Researcher: The target is a putative pterin-4-alpha-carbinolamine dehydratase from Micrococcales: MTDQITPSQFRHASGVDDWRILSSGAAATTFRTGSFATGVRLIDEIGRLADAANHHPDVDLRYPSVTVRLISHDVDGLSQRDVALARQISDAARTLDIPADAPAVES

The starting nanobody, numbered sequentially along its chain, is: QVQLVESGGGLVQPGRSLRLSCAASGYNFSLLILAWYRQAPGKQRELVASILSLGAARYADSVKGRFTISRDNGKNTVYLQMNSLKPEDTAVYYCNVYYEPYWGQGTQVTVSS

Here is the predicted structure of the unmutated complex.
């Protein structure tokens, strides 16, 4: 029994409003961190969450932003693990007062 | 097996303080988002405060400035300091690991004249 979910199931999950689904099938968002140091702080929290969940995103650190992409390669798509980690990452960003800019994510 | 044990509740008068504690076994707290929730009779359980692995904290609007969440990763414990208590704070308080659906029995806080 697989824990794969559809893009519709992801979008309808609570707590993932920051996230968009790319044409590749990954869930993604960009956080407007405003400085490299703030981006490093966010990534430190993301790394801790990812290790605790044993589920790891792709993360792209730029001067003004951090872009995060989630996918579950073992099910060739999205799973509940992506929903759970997306919620936690968004909550960490919110706690650090870092806004998400989901429309900035390219498909 | 993971066990979460809340303690520190009681009956207090308005304006007084309580400090809640939550100890865990079977967890590595150091990487986790920890939280306090509360549930008043007839209401849904609500988030009160959460704290990130590195110490940043967030609060429900109704408790900002009165409650403080803190953690001691060495003791595998999370705390909620509740000052200036109001009757509206009456509830059963639960600690939780943010992404885990483990709920203990909670600890009752009653604020009444």
């Amino acid at each position: 029994m697989t824990d794969q979910i559809t893009p519709s199931q992801f979008r309808h999950a609570s707590g993932v409003d920051d996230w968009r689904i790319l044409s590749s099938g990954a869930a993604a968002t960009t956080f407007r961190t405003g400085s490299f140091a703030t981006g490093v702080r966010l990534i430190d929290e993301i790394g801790r969450l990812a290790d605790a969940a044993n589920h790891h995103p792709d993360v792209d650190l730029r001067y003004p932003s951090v872009t995060v992409r989630l996918i579950s390669h073992d099910v060739d798509g999205l799973s509940q693990r992506d929903v759970a980690l997306a919620r936690q990452i968004s909550d960490a960003a919110r706690t650090l007062d870092i806004p998400a800019d989901a429309p900035a994510v390219e498909s | 097996q993971v066990q979460l044990v809340e303690s520190g509740g009681g009956l207090v008068q308005p304006g007084r303080s309580l400090r809640l504690s939550c100890a865990a076994s079977g967890y590595n707290f150091s990487l986790l988002i920890l939280a306090w929730y509360r549930q008043a009779p007839g209401k849904q359980r609500e988030l009160v405060a959460s704290i990130l692995s590195l110490g940043a904290a967030r609060y429900a609007d109704s408790v900002k400035g009165r409650f403080t969440i803190s953690r001691d990763n060495g003791k595998n414990t999370v705390y909620l300091q509740m000052n200036s208590l109001k009757p509206e704070d009456t509830a059963v308080y639960y600690c939780n690991v943010y992404y885990e659906p483990y709920w203990g029995q909670g600890t009752q806080v009653t604020v009444s004249s």

Modeller: All structures and binding outcomes here are computed predictions, and none has been measured.

Researcher: The first trial is L31Q+L52Y. The binder's L31, in CDR1, touches target R48 and A52, while its L52, in CDR2, rests against target E45, A92, T95 and L96.

Modeller: Predicted binding is much weaker than for the starting design, our template. No reliable pose emerges. Tyrosine may be too bulky for a site enclosed by helical residues, but either substitution could be responsible.

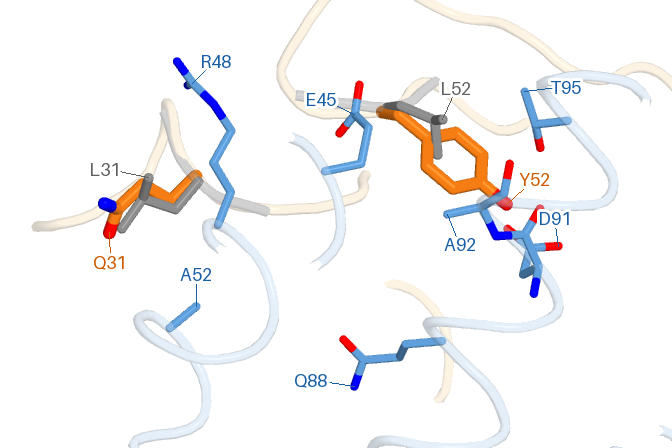
L31Q+L52Y laid onto the template's pose near target E45, R48, A52, A92 and T95, with old side chains gray, new ones orange and target residues blue. Each close-up shows one of several predicted models, with close polar atoms joined by dashes; the description keeps to bonds found in a majority of the models.

Researcher: What about I33M? This CDR1 isoleucine touches target L49.

Modeller: Computed binding is essentially unchanged, so the template stays. Methionine keeps L49 and reaches target Q88, while the binder's R58 loses its hydrogen bond to target T95. The gain and loss may offset each other.

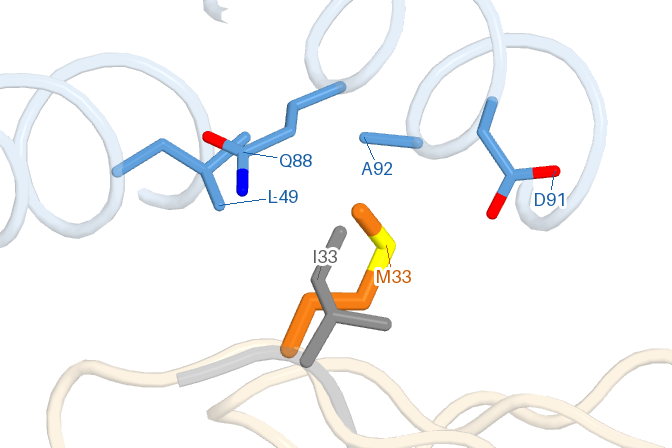
I33M with target L49, Q88, D91 and A92.

Researcher: And I33M+L54N? Besides I33 on target L49, this involves L54 in CDR2, which lies against target D44, E45 and R48 and hydrogen-bonds to E45 through the backbone.

Modeller: The predicted effect is strongly negative, and the binder cannot be placed with confidence. Since I33M alone is neutral, suspicion falls on L54N. Charged residues have nonpolar stems, which leucine probably covers better than asparagine does.

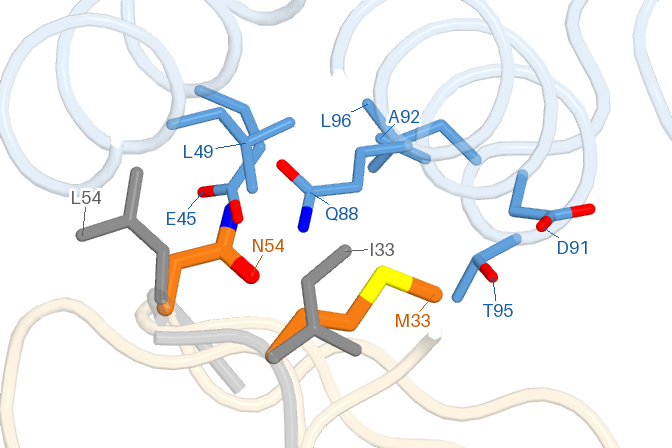
I33M+L54N with target E45, L49, Q88, D91, A92, T95 and L96.

Researcher: Next is R58I, in CDR2. The arginine forms a salt bridge with target D91, hydrogen-bonds to T95, and touches both T95 and the similarly charged R94.

Modeller: Computed binding drops sharply, leaving no dependable pose. Isoleucine removes any repulsion from R94, but its side chain can form neither the salt bridge nor the hydrogen bond, which probably matter more.

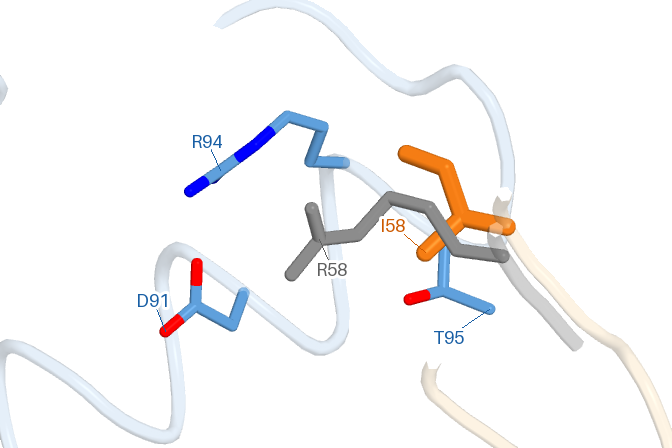
R58I with target D91, R94 and T95.

Researcher: How does S53T fare? This CDR2 serine touches target R48 and hydrogen-bonds to it.

Modeller: It scores far below the template in the predictions, with no trustworthy placement. Threonine keeps the hydroxyl, so its extra methyl group may crowd the interface or disturb the loop's shape.

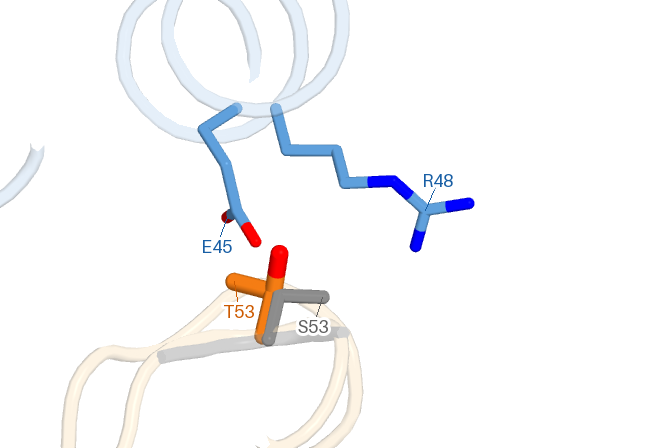
S53T laid onto the template's pose beside target E45 and R48.

Researcher: Consider L31F+R58K. The leucine meets target R48 and A52, and the arginine engages target D91, R94 and T95.

Modeller: The pair is computed to be highly unfavorable, and its pose is uncertain. Lysine keeps the charge but lacks arginine's broad hydrogen-bonding group, while phenylalanine adds bulk. Their effects cannot be separated here.

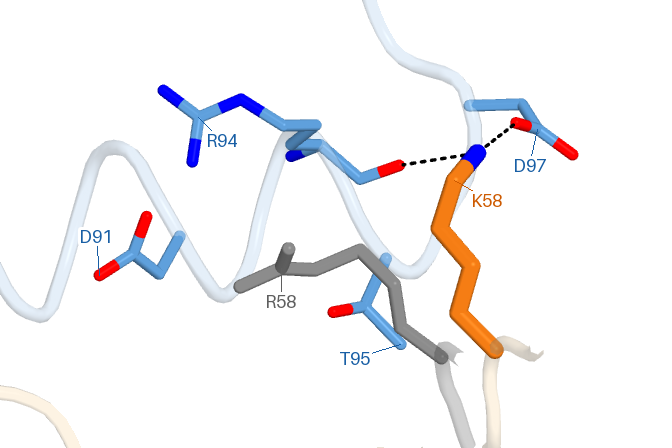
R58K with target D91, R94, T95 and D97.

Researcher: What does R58D do, reversing the charge of the residue paired with target D91?

Modeller: Predicted binding is far weaker, without a credible pose. Aspartate might in principle attract target R94, but it is short and would bring a negative charge toward D91.

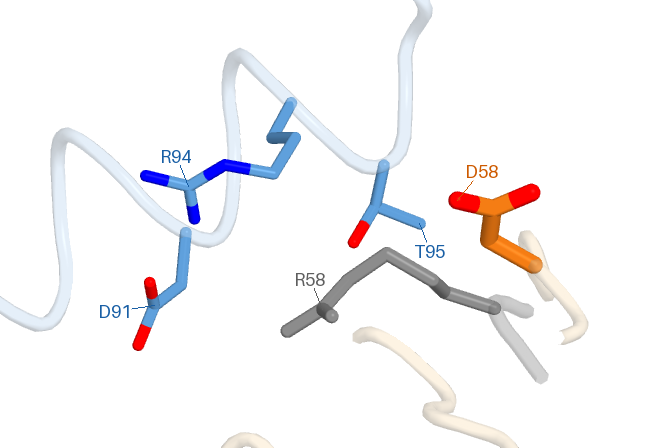
R58D with target D91, R94 and T95.

Researcher: In CDR3, Y98 lies against target Q88 and D91. What happens with Y98L?

Modeller: Computed binding goes up greatly, and this becomes the template. Leucine still touches D91 and gains a backbone hydrogen bond to Q88. The binder's L31 now also reaches target D51, and its L32 meets target A52. The smaller side chain plausibly lets the nanobody settle closer to the helices.

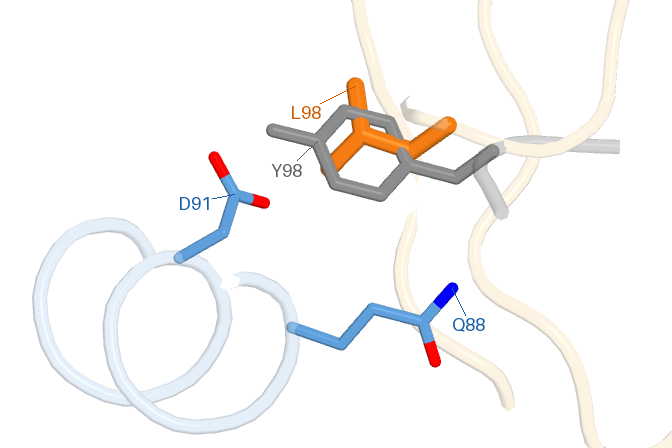
Y98L with target Q88 and D91.

Researcher: What about R58I on this template? Here the arginine has its salt bridge to target D91 and hydrogen bond to T95, with R94 nearby.

Modeller: The predicted effect is again strongly negative, with no clear pose. Leucine at 98 apparently cannot make up for losing those polar interactions.

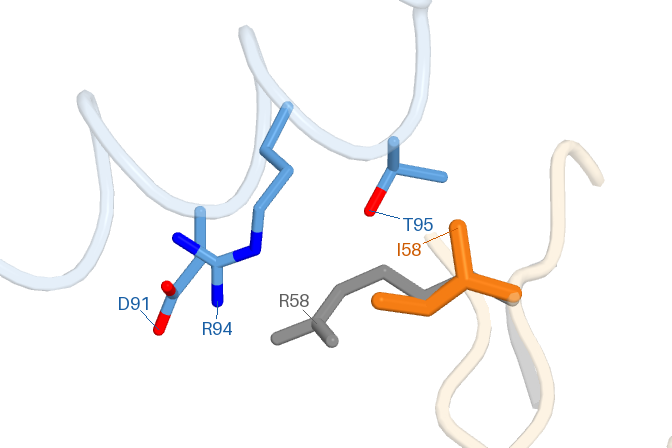
R58I in the L98 template, with target D91, R94 and T95.

Researcher: Then comes L31V, where leucine now touches target R48, D51 and A52.

Modeller: Predicted binding is much weaker. Valine keeps R48 and A52 but misses D51, and the binder's S53 no longer nestles against R48. Shorter reach may contribute, though these small contact changes hardly explain so large a drop.

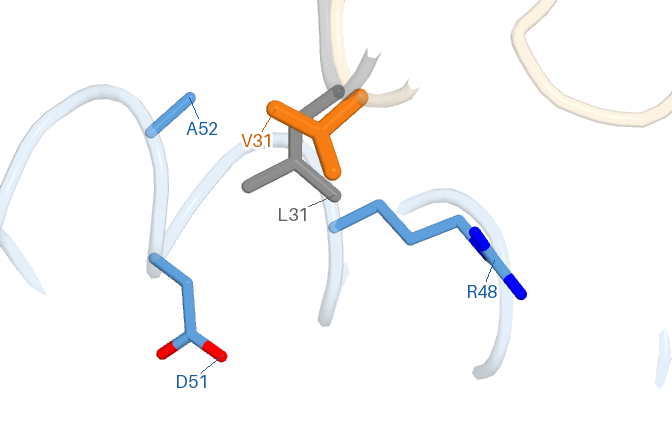
L31V with target R48, D51 and A52.

Researcher: And L31A+L52Y? That changes the leucine on target R48, D51 and A52, along with the one on target E45, A92, T95 and L96.

Modeller: Computed binding goes down steeply, and no pose is convincing. Alanine offers little surface and tyrosine may be too large. Both pairs containing L52Y score poorly, but both also alter position 31, so tyrosine's share is unknown.

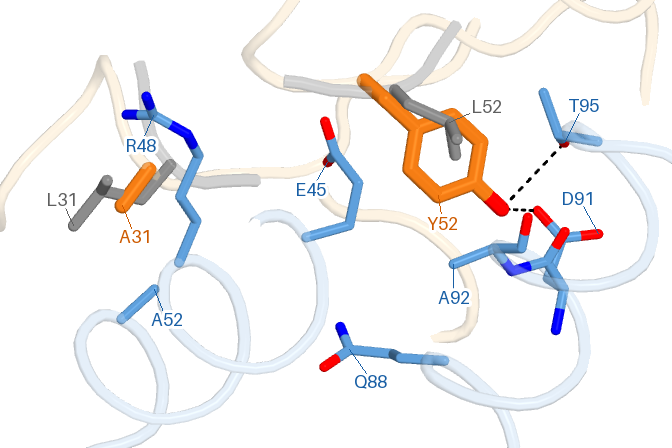
L31A+L52Y with target E45, R48, A52, Q88, D91, A92 and T95.

Researcher: What of L52V alone, at that same site among target E45, A92, T95 and L96?

Modeller: It is computed to be very unfavorable, with no reliable placement. Valine is also hydrophobic, but it is shorter and branches nearer the backbone. The site seems to need leucine's reach and shape.

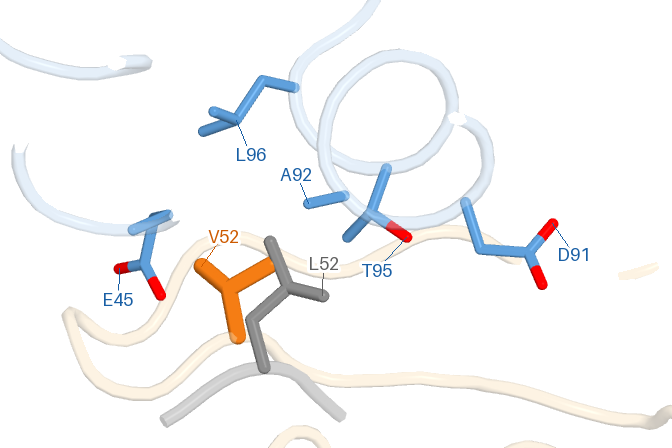
L52V with target E45, D91, A92, T95 and L96.

Researcher: Next is R58Q+Y99M. The arginine bonds to target D91 and T95, and Y99 in CDR3 touches target R87 in this template.

Modeller: The pair scores far below the template in predicted binding and has no secure pose. Glutamine can hydrogen-bond but cannot form a salt bridge, which fits the earlier results at 58. Losing the aromatic ring at 99 may also matter.

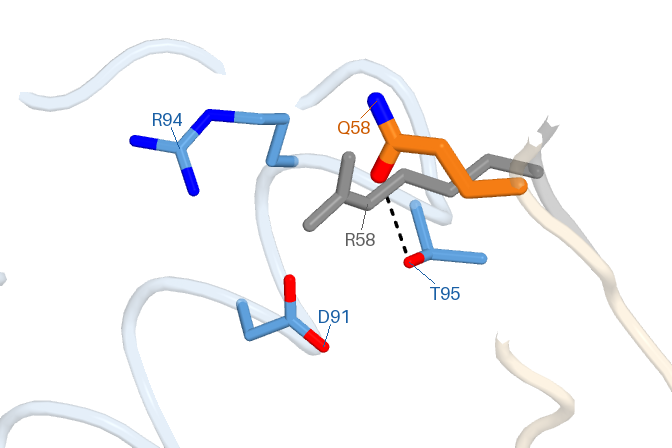
R58Q with target D91, R94 and T95.

Researcher: How about L31D+Y99Q, replacing the leucine on target R48, D51 and A52 and the tyrosine on target R87?

Modeller: The predicted effect is large and negative, and the binder's position is unresolved. Aspartate could attract R48 but be repelled by D51, and glutamine lacks a flat ring to lay against R87. Neither is isolated as the cause.

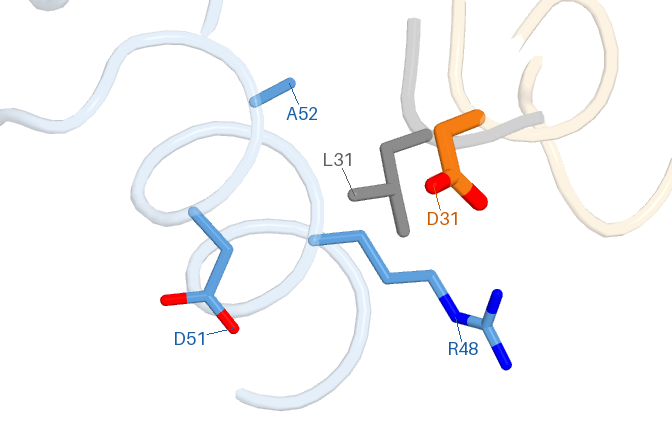
L31D with target R48, D51 and A52.

Researcher: Now take L31N+L98P. L31 contacts target R48, D51 and A52, while L98 touches target D91 and has the backbone hydrogen bond to Q88.

Modeller: Predicted binding is stronger, and both substitutions join the template. Asparagine touches only R48, and proline keeps the Q88 bond while leaving D91. The binder's I33 gains target D91 and its Y99 gains target G15, although L32 leaves target A52 and S53 loses its hydrogen bond to R48. Proline may stiffen CDR3 in a suitable shape, but the credit belongs to the pair.

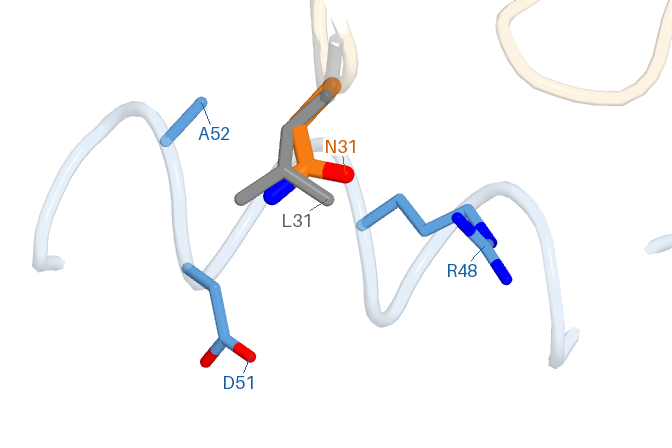
L31N with target R48, D51 and A52.

Researcher: What follows from I33M+P98Y? I33 now sits among target L49, Q88, D91 and A92, and P98 has the backbone bond to Q88.

Modeller: Computed binding falls a long way. Methionine retains only D91, and tyrosine touches and hydrogen-bonds to D91 instead of bonding to Q88. The binder's N31 gains a hydrogen bond to R48, but S53 loses a backbone bond to E45, R58 its bond to T95, and Y99 its contact with G15. Such scattered losses suggest the whole binder shifts.

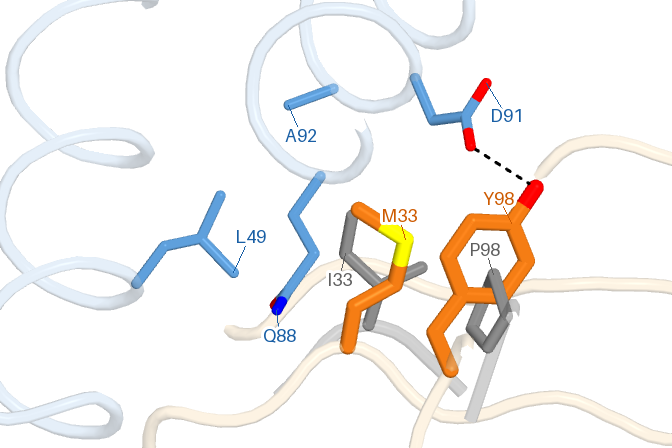
I33M+P98Y with target L49, Q88, D91 and A92.

Researcher: And P98Y by itself, replacing the proline bonded to target Q88?

Modeller: That alone is computed to be highly unfavorable. Tyrosine again trades the Q88 backbone bond for contact and a hydrogen bond with D91. The binder's I33 loses target A92, and Y99 loses target G15. As Y98L suggests, a bulky ring here probably prevents close seating, and an extra hydrogen bond does not compensate.

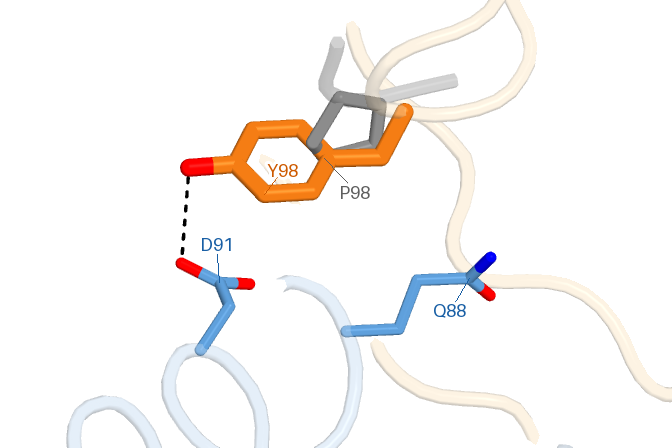
P98Y with target Q88 and D91.

Researcher: What about I33N+Y99I? The isoleucine contacts target L49, Q88, D91 and A92, and the tyrosine contacts target G15 and R87.

Modeller: Predicted binding is far weaker, with no believable pose. Asparagine would put a polar group against nonpolar L49 and A92, while isoleucine at 99 gives up the ring. Either or both could account for it.

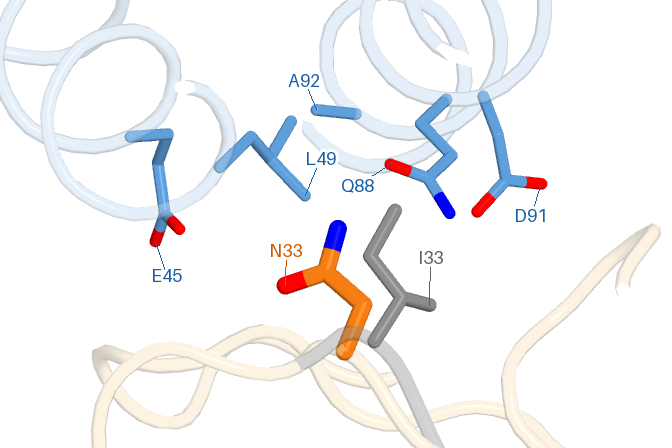
I33N with target E45, L49, Q88, D91 and A92.

Researcher: Then there is N31L+I33M. N31 touches target R48, and I33 touches target L49, Q88, D91 and A92.

Modeller: The predicted effect is strongly negative. Leucine recovers target D51 and A52, and the binder's S53 regains its hydrogen bond to R48. However, methionine misses A92, and P98 loses the Q88 backbone bond, which may outweigh those gains. I33M is neutral in the starting design, but that need not hold here, so neither substitution can be singled out.

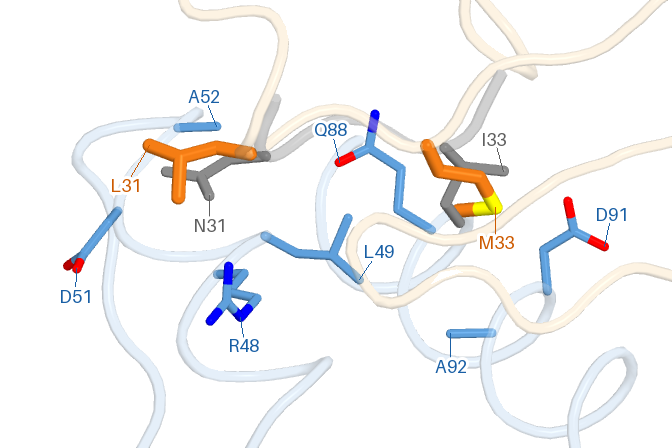
N31L+I33M with target R48, L49, D51, A52, Q88, D91 and A92.

Researcher: Which design is best overall?

Modeller: It is the start with L31N+Y98P, reached through Y98L and then L31N+L98P. Its predicted binding is much stronger than the starting design's, and the modelled interface is moderately confident.

Its sequence is: QVQLVESGGGLVQPGRSLRLSCAASGYNFSNLILAWYRQAPGKQRELVASILSLGAARYADSVKGRFTISRDNGKNTVYLQMNSLKPEDTAVYYCNVPYEPYWGQGTQVTVSS

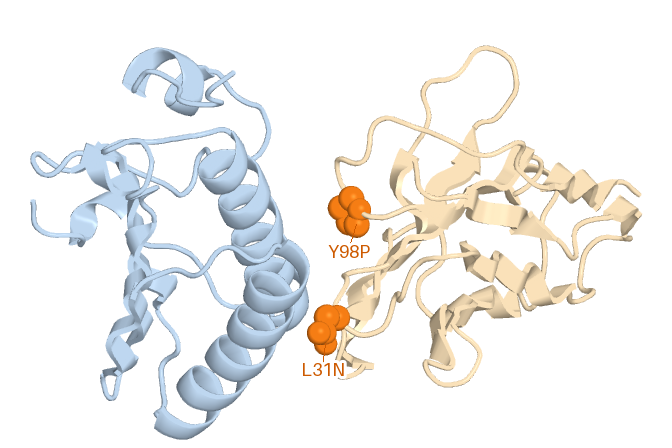
The final complex, with the target pale blue, the binder pale orange and the side chains that differ from the start as orange spheres.

Researcher: What does this target want from a binder?

Modeller: The predictions favor a close fit against its mostly helical face, carried largely by CDR2. That means leucine at binder position 52 against target E45, A92, T95 and L96, a small serine at 53 beside R48, and probably leucine at 54 across D44, E45 and R48. At 58 they favor arginine, bonded to target D91 and T95 despite the neighboring R94.

In CDR3, they favor leucine or proline at 98, with a backbone hydrogen bond to target Q88. Tyrosine at 99, against target G15 and R87, seems worth keeping, though it is never changed alone. In CDR1, isoleucine at 33 suits the patch around target L49 and A92. Position 31 takes leucine, or asparagine alongside P98, and more contacts there need not mean stronger predicted binding.

The predictions argue against tyrosine at 98, replacing R58, and even the conservative-looking L31V, L52V and S53T. On this surface, side-chain shape appears to matter as much as chemical class.